The binder covered a surface made of helices, neighbouring strands and loops on a bacterial target, the transcription regulator PadR N-terminal domain-containing protein. Exposed tyrosines and a tryptophan lay there among several arginines and acidic side chains. All structures and binding outcomes described here were computed rather than measured.

Target sequence: MTQSQLDKIRLELRRGVLVLAVLASLKEAHYGYSLRKQLNDNGIEIDEGTLYPLIRRLAEQGLLDSEWQQGEGRERRYYQLSASGHSLLGQLTDEWQQLNGALSNLLGVKPEETA

The starting design, a 94-residue minibinder, met this surface mainly through helix 3, with support from helices 2 and 4 and a loop.

Starting sequence: MSEVIEKFIRLYERIAAAYPKQRKLLRKMRRVLELLVEALRSPDPDEEELEELVSDLMQYLFEIFFEANGNVEISEEQQRFVDELFEIFAEALQ

Folding the sequences together gives this model.
């Protein structure tokens, strides 16, 4: 397996999880830096180069509301979930829980039973 | 540090030359660049402030590309500008 093939497989795994994490974080309004910081603080490393195209695509799909706000001598675009975004977050959270359970069974890992 | 500042300025100049029609966004990006240069020239630069300024600079760069393209996809050439900005910032933190 080439390094390029391995990287593509890793990206496939990460992409769905990243979308869910971004939507969950945008229950509150954020701009680029504050969103990246919140994701990093929760153990999800992402750079701006990956994050900005993702949030703009979600906004273009109607899942985020956005607005430019003036502050501290510059403007920033703030994002937060739209009504459609809140609905999708709920559906994806349910789907994630079902997938996590199924994957745990297939992997032989039981997340809640290590105590 | 003066070498890193020059790299940021030259990168901005190349972007401005490539996207001359995005005048409002370029002016806003230039303002953020001026703040970044001031912060880098400080005798005790605040790393968190630098990160936030570069993040704001990156935001304007993407907005320039999206406006020029009319959608939220960017080209390989545009990605190279993004990568270069990141590389210059990584050098600034060394």
């Amino acid at each position: 397996m080439t390094q390029s093939q391995l990287d593509k497989i890793r990206l496939e795994l990460r992409r769905g999880v990243l979308v869910l994490a971004v939507l969950a974080s945008l229950k509150e309004a954020h701009y680029g830096y504050s969103l990246r910081k919140q994701l990093n603080d929760n153990g999800i490393e992402i750079d701006e180069g990956t994050l900005y195209p993702l949030i703009r695509r979600l906004a273009e799909q109607g899942l985020l509301d956005s607005e430019w706000q003036q502050g501290e001598g510059r403007e920033r675009r703030y994002y937060q979930l739209s009504a459609s975004g809140h609905s999708l977050l709920g559906q994806l959270t349910d789907e994630w829980q079902q997938l996590n359970g199924a994957l745990s069974n297939l992997l032989g890992v039981k997340p809640e039973e290590t105590a | 540090m003066s070498e890193v500042i020059e790299k940021f300025i030259r990168l901005y100049e190349r972007i401005a030359a490539a996207y001359p029609k995005q005048r409002k966004l370029l002016r806003k990006m230039r303002r953020v660049l001026e703040l970044l240069v001031e912060a880098l020239r400080s005798p005790d630069p605040d790393e968190e402030e630098l990160e936030e300024l570069v993040s704001d600079l990156m935001q304007y760069l993407f907005e320039i590309f999206f406006e020029a393209n009319g959608n939220v996809e960017i080209s390989e050439e545009q990605q190279r500008f993004v990568d270069e900005l990141f590389e210059i910032f990584a050098e600034a933190l060394q």

Each variant was built on and compared with the reference, meaning the best design so far, initially the starting one. Edits always refer to the binder.

Asp56→Asn + Glu63→Tyr was predicted to diminish binding sharply. These helix 3 acids had formed salt bridges, Asp56 with target Arg74 and Arg76, and Glu63 with target Arg56 and Arg77. The variant could not be placed reliably, perhaps for lack of those charges, though neither edit could be blamed alone.

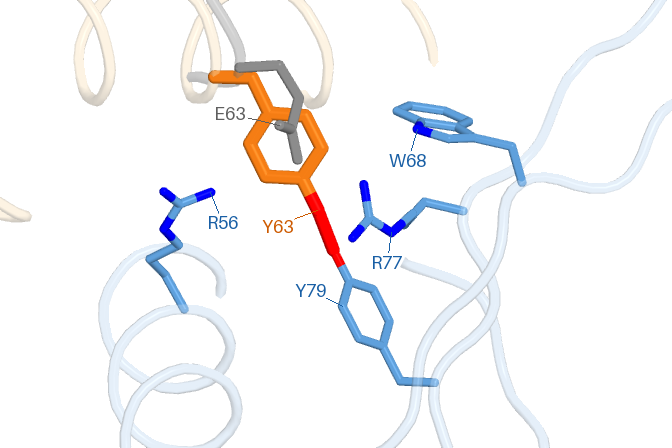
Glu63→Tyr near target Arg56, Trp68 and Arg77, with the old side chain gray, the new one orange and target residues blue. Each close-up shows one of several predicted models, with close polar atoms joined by dashes; the text counts only contacts that most of the models share.

Phe62→Leu left predicted binding about the same, and the reference stayed. The helix 3 ring had rested on target Gly49, Tyr52 and Pro53, whereas leucine reached only Tyr52. New contacts elsewhere, including binder Leu35 against target Arg74, may have compensated.

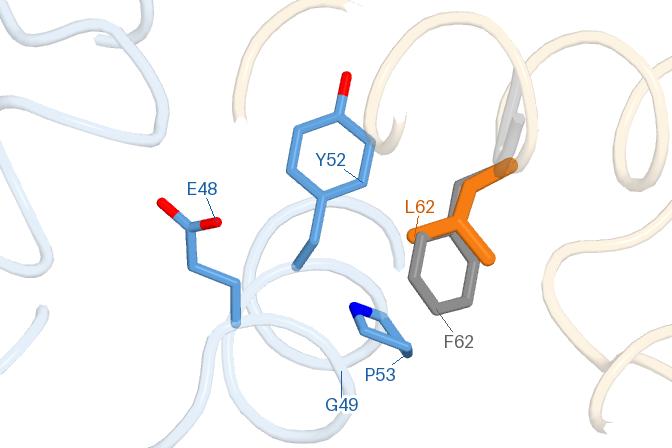
Phe62→Leu beside target Gly49, Tyr52 and Pro53.

Glu52→Trp + Gln59→Ser + Glu63→Ile + Phe86→His was expected to hurt badly. The original residues had touched target Tyr31, Tyr52, Arg56 and Asp47, respectively, among others. No dependable complex emerged, so the damage could not be traced to any one edit.

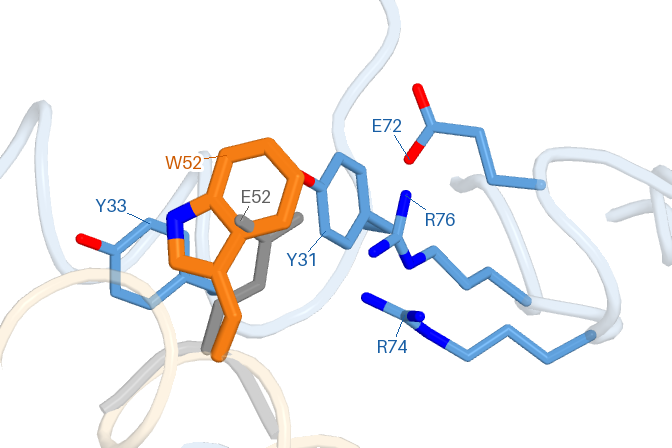
Glu52→Trp, laid onto the reference's pose, near target Tyr31, Tyr33 and Arg76.

A steep fall in binding was also predicted for Lys28→Met + Glu52→Lys + Glu63→Gln + Phe66→His. Binder Lys28 had paired with target Glu75, and the glutamates with target arginines. Lysine at position 52 might have been repelled by target Arg76, but the variant's placement was too uncertain to tell.

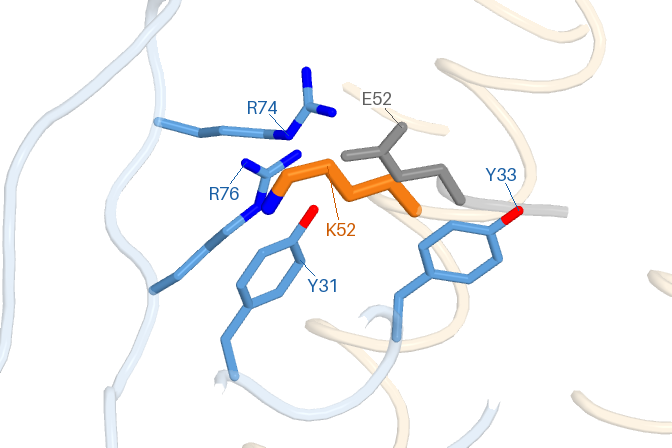
Glu52→Lys, superimposed on the reference's pose, near target Tyr33, Arg74 and Arg76.

Arg31→Lys + Glu52→Ala made no appreciable difference to predicted binding and was not kept. Position 31, in helix 2, lost its hydrogen bond to the backbone of target Gly73. Alanine still touched target Tyr33 but gave up bonds to Tyr31 and Arg76, a cost possibly balanced by less repulsion from target Glu72.

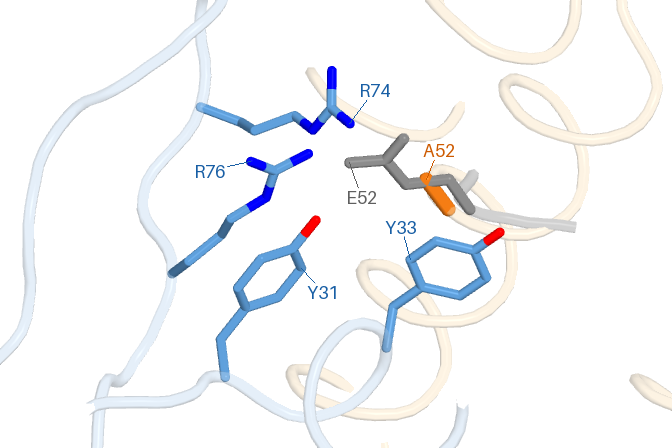
Glu52→Ala facing target Tyr31, Tyr33 and Arg76.

Glu52→Asp was predicted to boost binding and became the reference. The shorter acid retained the hydrogen bond to target Tyr31 and the salt bridge to Arg76, while adding a bridge to Arg74. Its charge seemed better positioned between these arginines, although target Glu72 remained close.

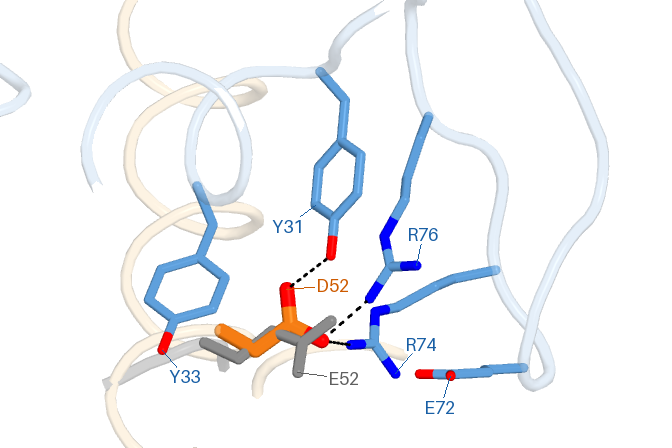
Glu52→Asp among target Tyr31, Glu72, Arg74 and Arg76.

Leu35→Glu + Leu53→Glu + Met58→His + Gln59→Met was expected to hurt greatly. Both new glutamates paired with target Arg74, and His58 still lay against target Glu48, but Met59 lacked glutamine's hydrogen bond to the backbone of target Arg77. Replacing leucines with charges may have cost more in helix packing than the salt bridges repaid.

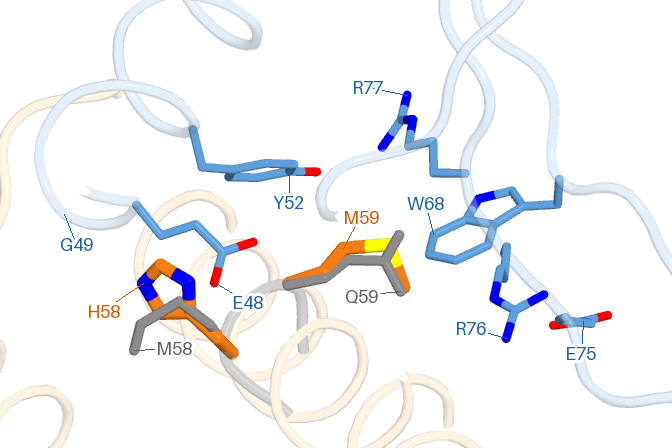
Gln59→Met + Met58→His near target Glu48, Tyr52, Trp68 and Arg77.

With Ser55→Asp + Val72→Ile, predicted binding diminished steeply. In the loop, isoleucine touched the same residues as valine. On helix 3, serine had hydrogen-bonded to target Glu48 and the Tyr33 backbone. Aspartate instead paired with target Arg36 while bringing a potentially repulsive charge beside target Glu48.

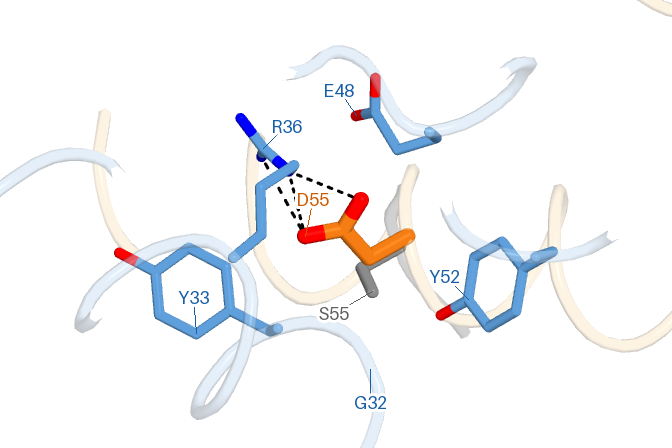
Ser55→Asp near target Tyr33, Arg36 and Glu48.

Phe62→Asn + Glu63→Gln was expected to hurt severely, and no trustworthy binding arrangement was found. The edits removed a ring lying on target Tyr52 and Pro53 and a charge paired with target Arg56 and Arg77. Losing both may have undermined this stretch of helix 3.

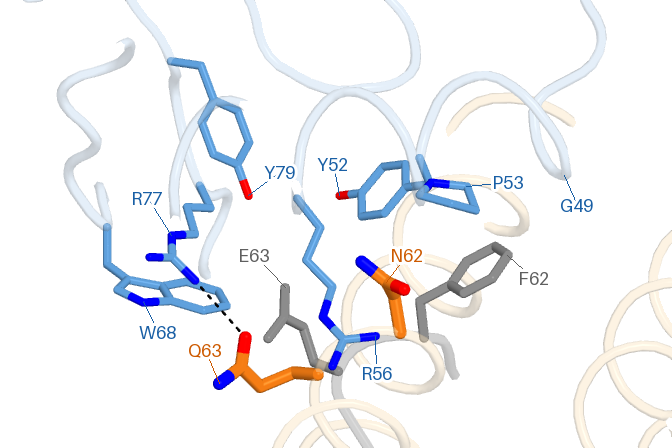
Phe62→Asn + Glu63→Gln beside target Tyr52, Pro53, Arg56 and Arg77.

Glu51→Tyr + Met58→Leu + Phe66→Leu + Phe86→Met was predicted to diminish binding. Binder Phe66 had covered target Tyr52, Pro53 and Arg56, while leucine only grazed Arg56. Position 51 lost its hydrogen bond to target Tyr33, and position 86 shifted from target Glu48 and Gly49 to Asp47. Thinner packing was a plausible cause.

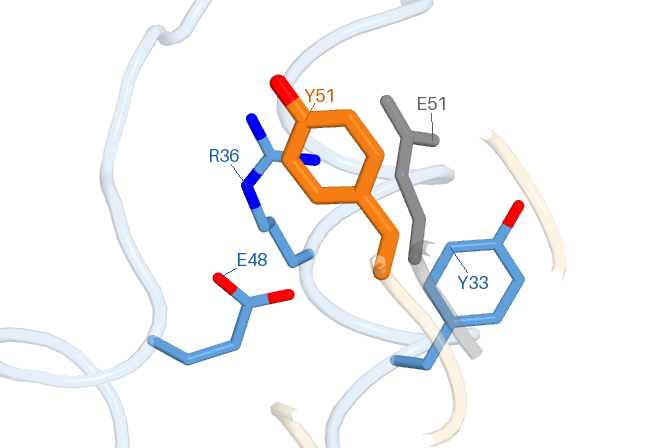
Glu51→Tyr next to target Tyr33, Arg36 and Glu48.

Ser55→Asp alone was expected to hurt. Aspartate gained a salt bridge to target Arg36 and a side-chain hydrogen bond to target Tyr52. In this setting, those apparently did not repay the loss of serine's hydrogen bonds and the like charge beside target Glu48.

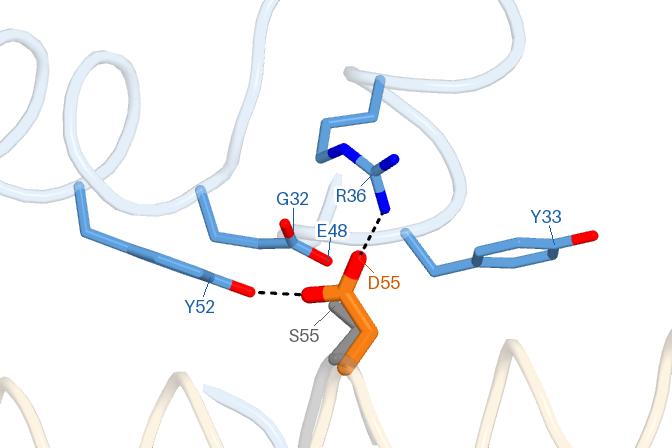
Ser55→Asp among target Arg36, Glu48 and Tyr52.

Lys24→Glu + Ser55→Asp + Glu63→Leu + Phe89→Lys was predicted to boost binding, and all four edits entered the reference. Binder Asp55 again paired with target Arg36, this time preserving the hydrogen bond to the target's Tyr33 backbone. Lys89, at a previously unengaged helix 4 position, formed a salt bridge with target Glu48 and may have eased the repulsion between the acids. Leu63 gave up the arginine bridges but stayed against target Trp68, while position 24 had no lasting contact either way. No single edit could be credited.

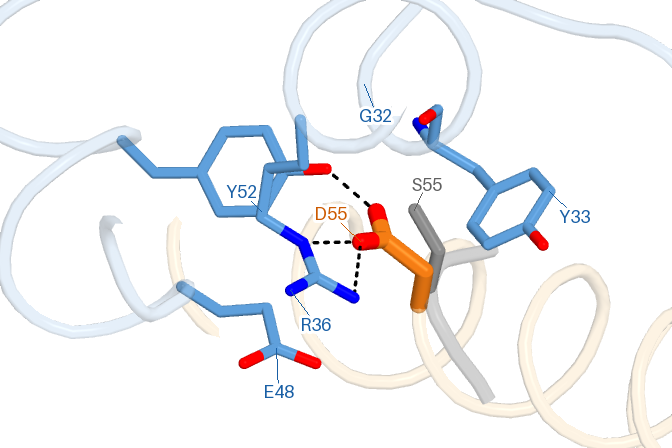
Ser55→Asp with target Tyr33, Arg36, Glu48 and Tyr52.

Diminished binding was predicted for Arg31→Asn + Glu48→Gln + Gln59→Leu + Phe62→Leu. Binder position 31 let go of target Gly73 and Arg74, position 48 drew back from target Tyr33, and Leu62 lost target Gly49 and Pro53. Leu59 still met target Tyr52. Similar losses at 31 and 62 had been tolerated separately, so the cost may have been cumulative.

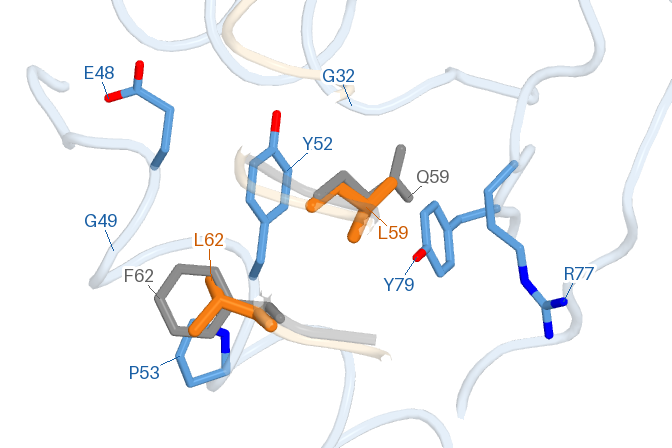
Phe62→Leu + Gln59→Leu near target Gly49, Tyr52, Pro53 and Tyr79.

Glu48→Trp + Asp56→Pro + Tyr60→Phe + Phe66→Tyr was expected to hurt heavily, and the binder had no convincing placement. Proline removed the charge paired with target Arg74 and probably disrupted helix 3. Phe60 also lacked the hydroxyl suited to bonding with the backbone of target Glu75, though the separate effects remained unresolved.

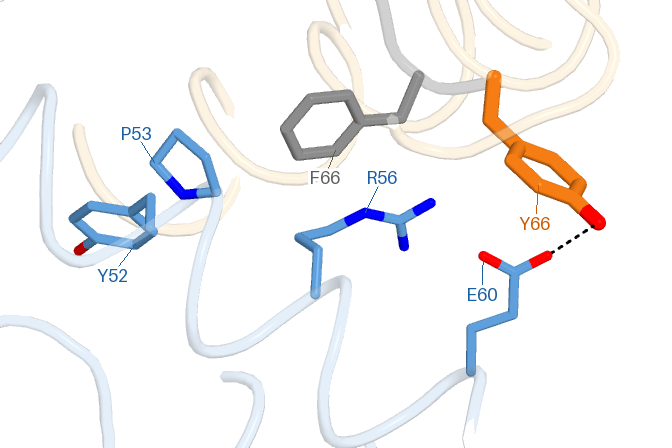
Phe66→Tyr beside target Tyr52, Pro53 and Arg56.

Gln59→Glu + Asn71→Lys was expected to help, and the pair was carried forward. Glu59 stayed against target Tyr52 and added packing and a hydrogen bond with target Tyr79, whose hydroxyl suits a carboxylate. Lys71, in the loop, only brushed target Arg56 and Glu60. The contacts pointed toward position 59, but neither edit was tried alone.

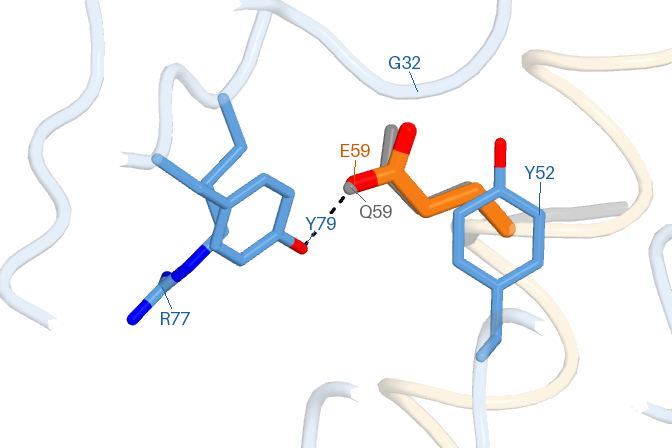
Gln59→Glu near target Tyr52, Arg77 and Tyr79.

For Val32→Glu + Glu48→Met + Phe62→Val + Leu63→Ala, predicted binding diminished greatly. Glu32 gained a salt bridge to target Arg74, but Met48 scarcely reached target Tyr33, Val62 lost target Gly49, and both Ala63 and binder Leu25 lost target Trp68. Reduced packing likely outweighed the new charge pair.

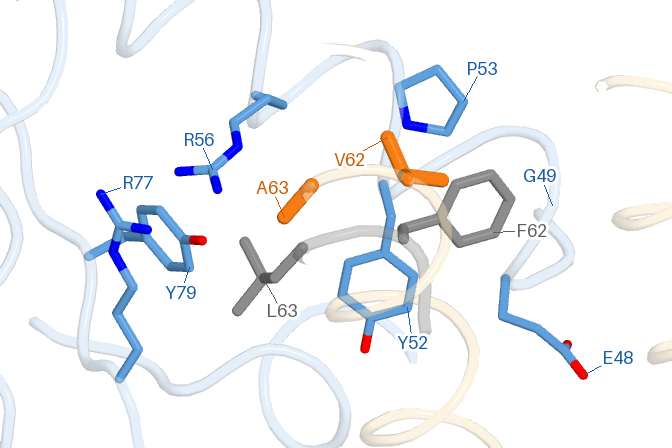
Phe62→Val + Leu63→Ala facing target Gly49, Tyr52, Pro53 and Arg56.

The best design overall carried Lys24→Glu + Glu52→Asp + Ser55→Asp + Gln59→Glu + Glu63→Leu + Asn71→Lys + Phe89→Lys. It was predicted to bind far better than the start, with a confidently modelled interface.

Final sequence: MSEVIEKFIRLYERIAAAYPKQRELLRKMRRVLELLVEALRSPDPDEEELEDLVDDLMEYLFLIFFEANGKVEISEEQQRFVDELFEIKAEALQ

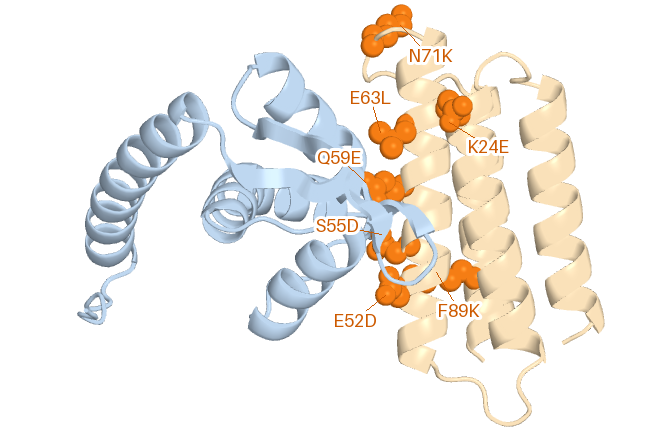
The whole final complex, with the target pale blue, the binder pale orange and side chains that differ from the start as orange spheres.

The predictions favored an acidic face on binder helix 3, with Asp52 meeting target Arg74 and Arg76, Asp56 meeting Arg74, and Glu59 bonding to Tyr79. Only Glu52→Asp showed a predicted gain in isolation. Asp55, facing target Arg36, was favored only in a combination that included Lys89 beside target Glu48.

They also favored substantial hydrophobic side chains further along: binder Phe62 and Phe66 over target Tyr52 and Pro53, and binder Tyr60 and Leu63 against target Trp68. Leucine was tolerated at 62 as a lone edit, and position 63 did not always need a charge. Around this core, binder Arg27 and Lys28 paired with target Glu75, and binder Phe86 covered target Asp47 to Gly49.

The predictions argued against Asp55 on its own. They also disfavored combinations that removed several arginine-facing acids, shrank several packing residues, charged the leucines at 35 and 53, or put proline in helix 3. A new salt bridge was not by itself a sign of better predicted binding.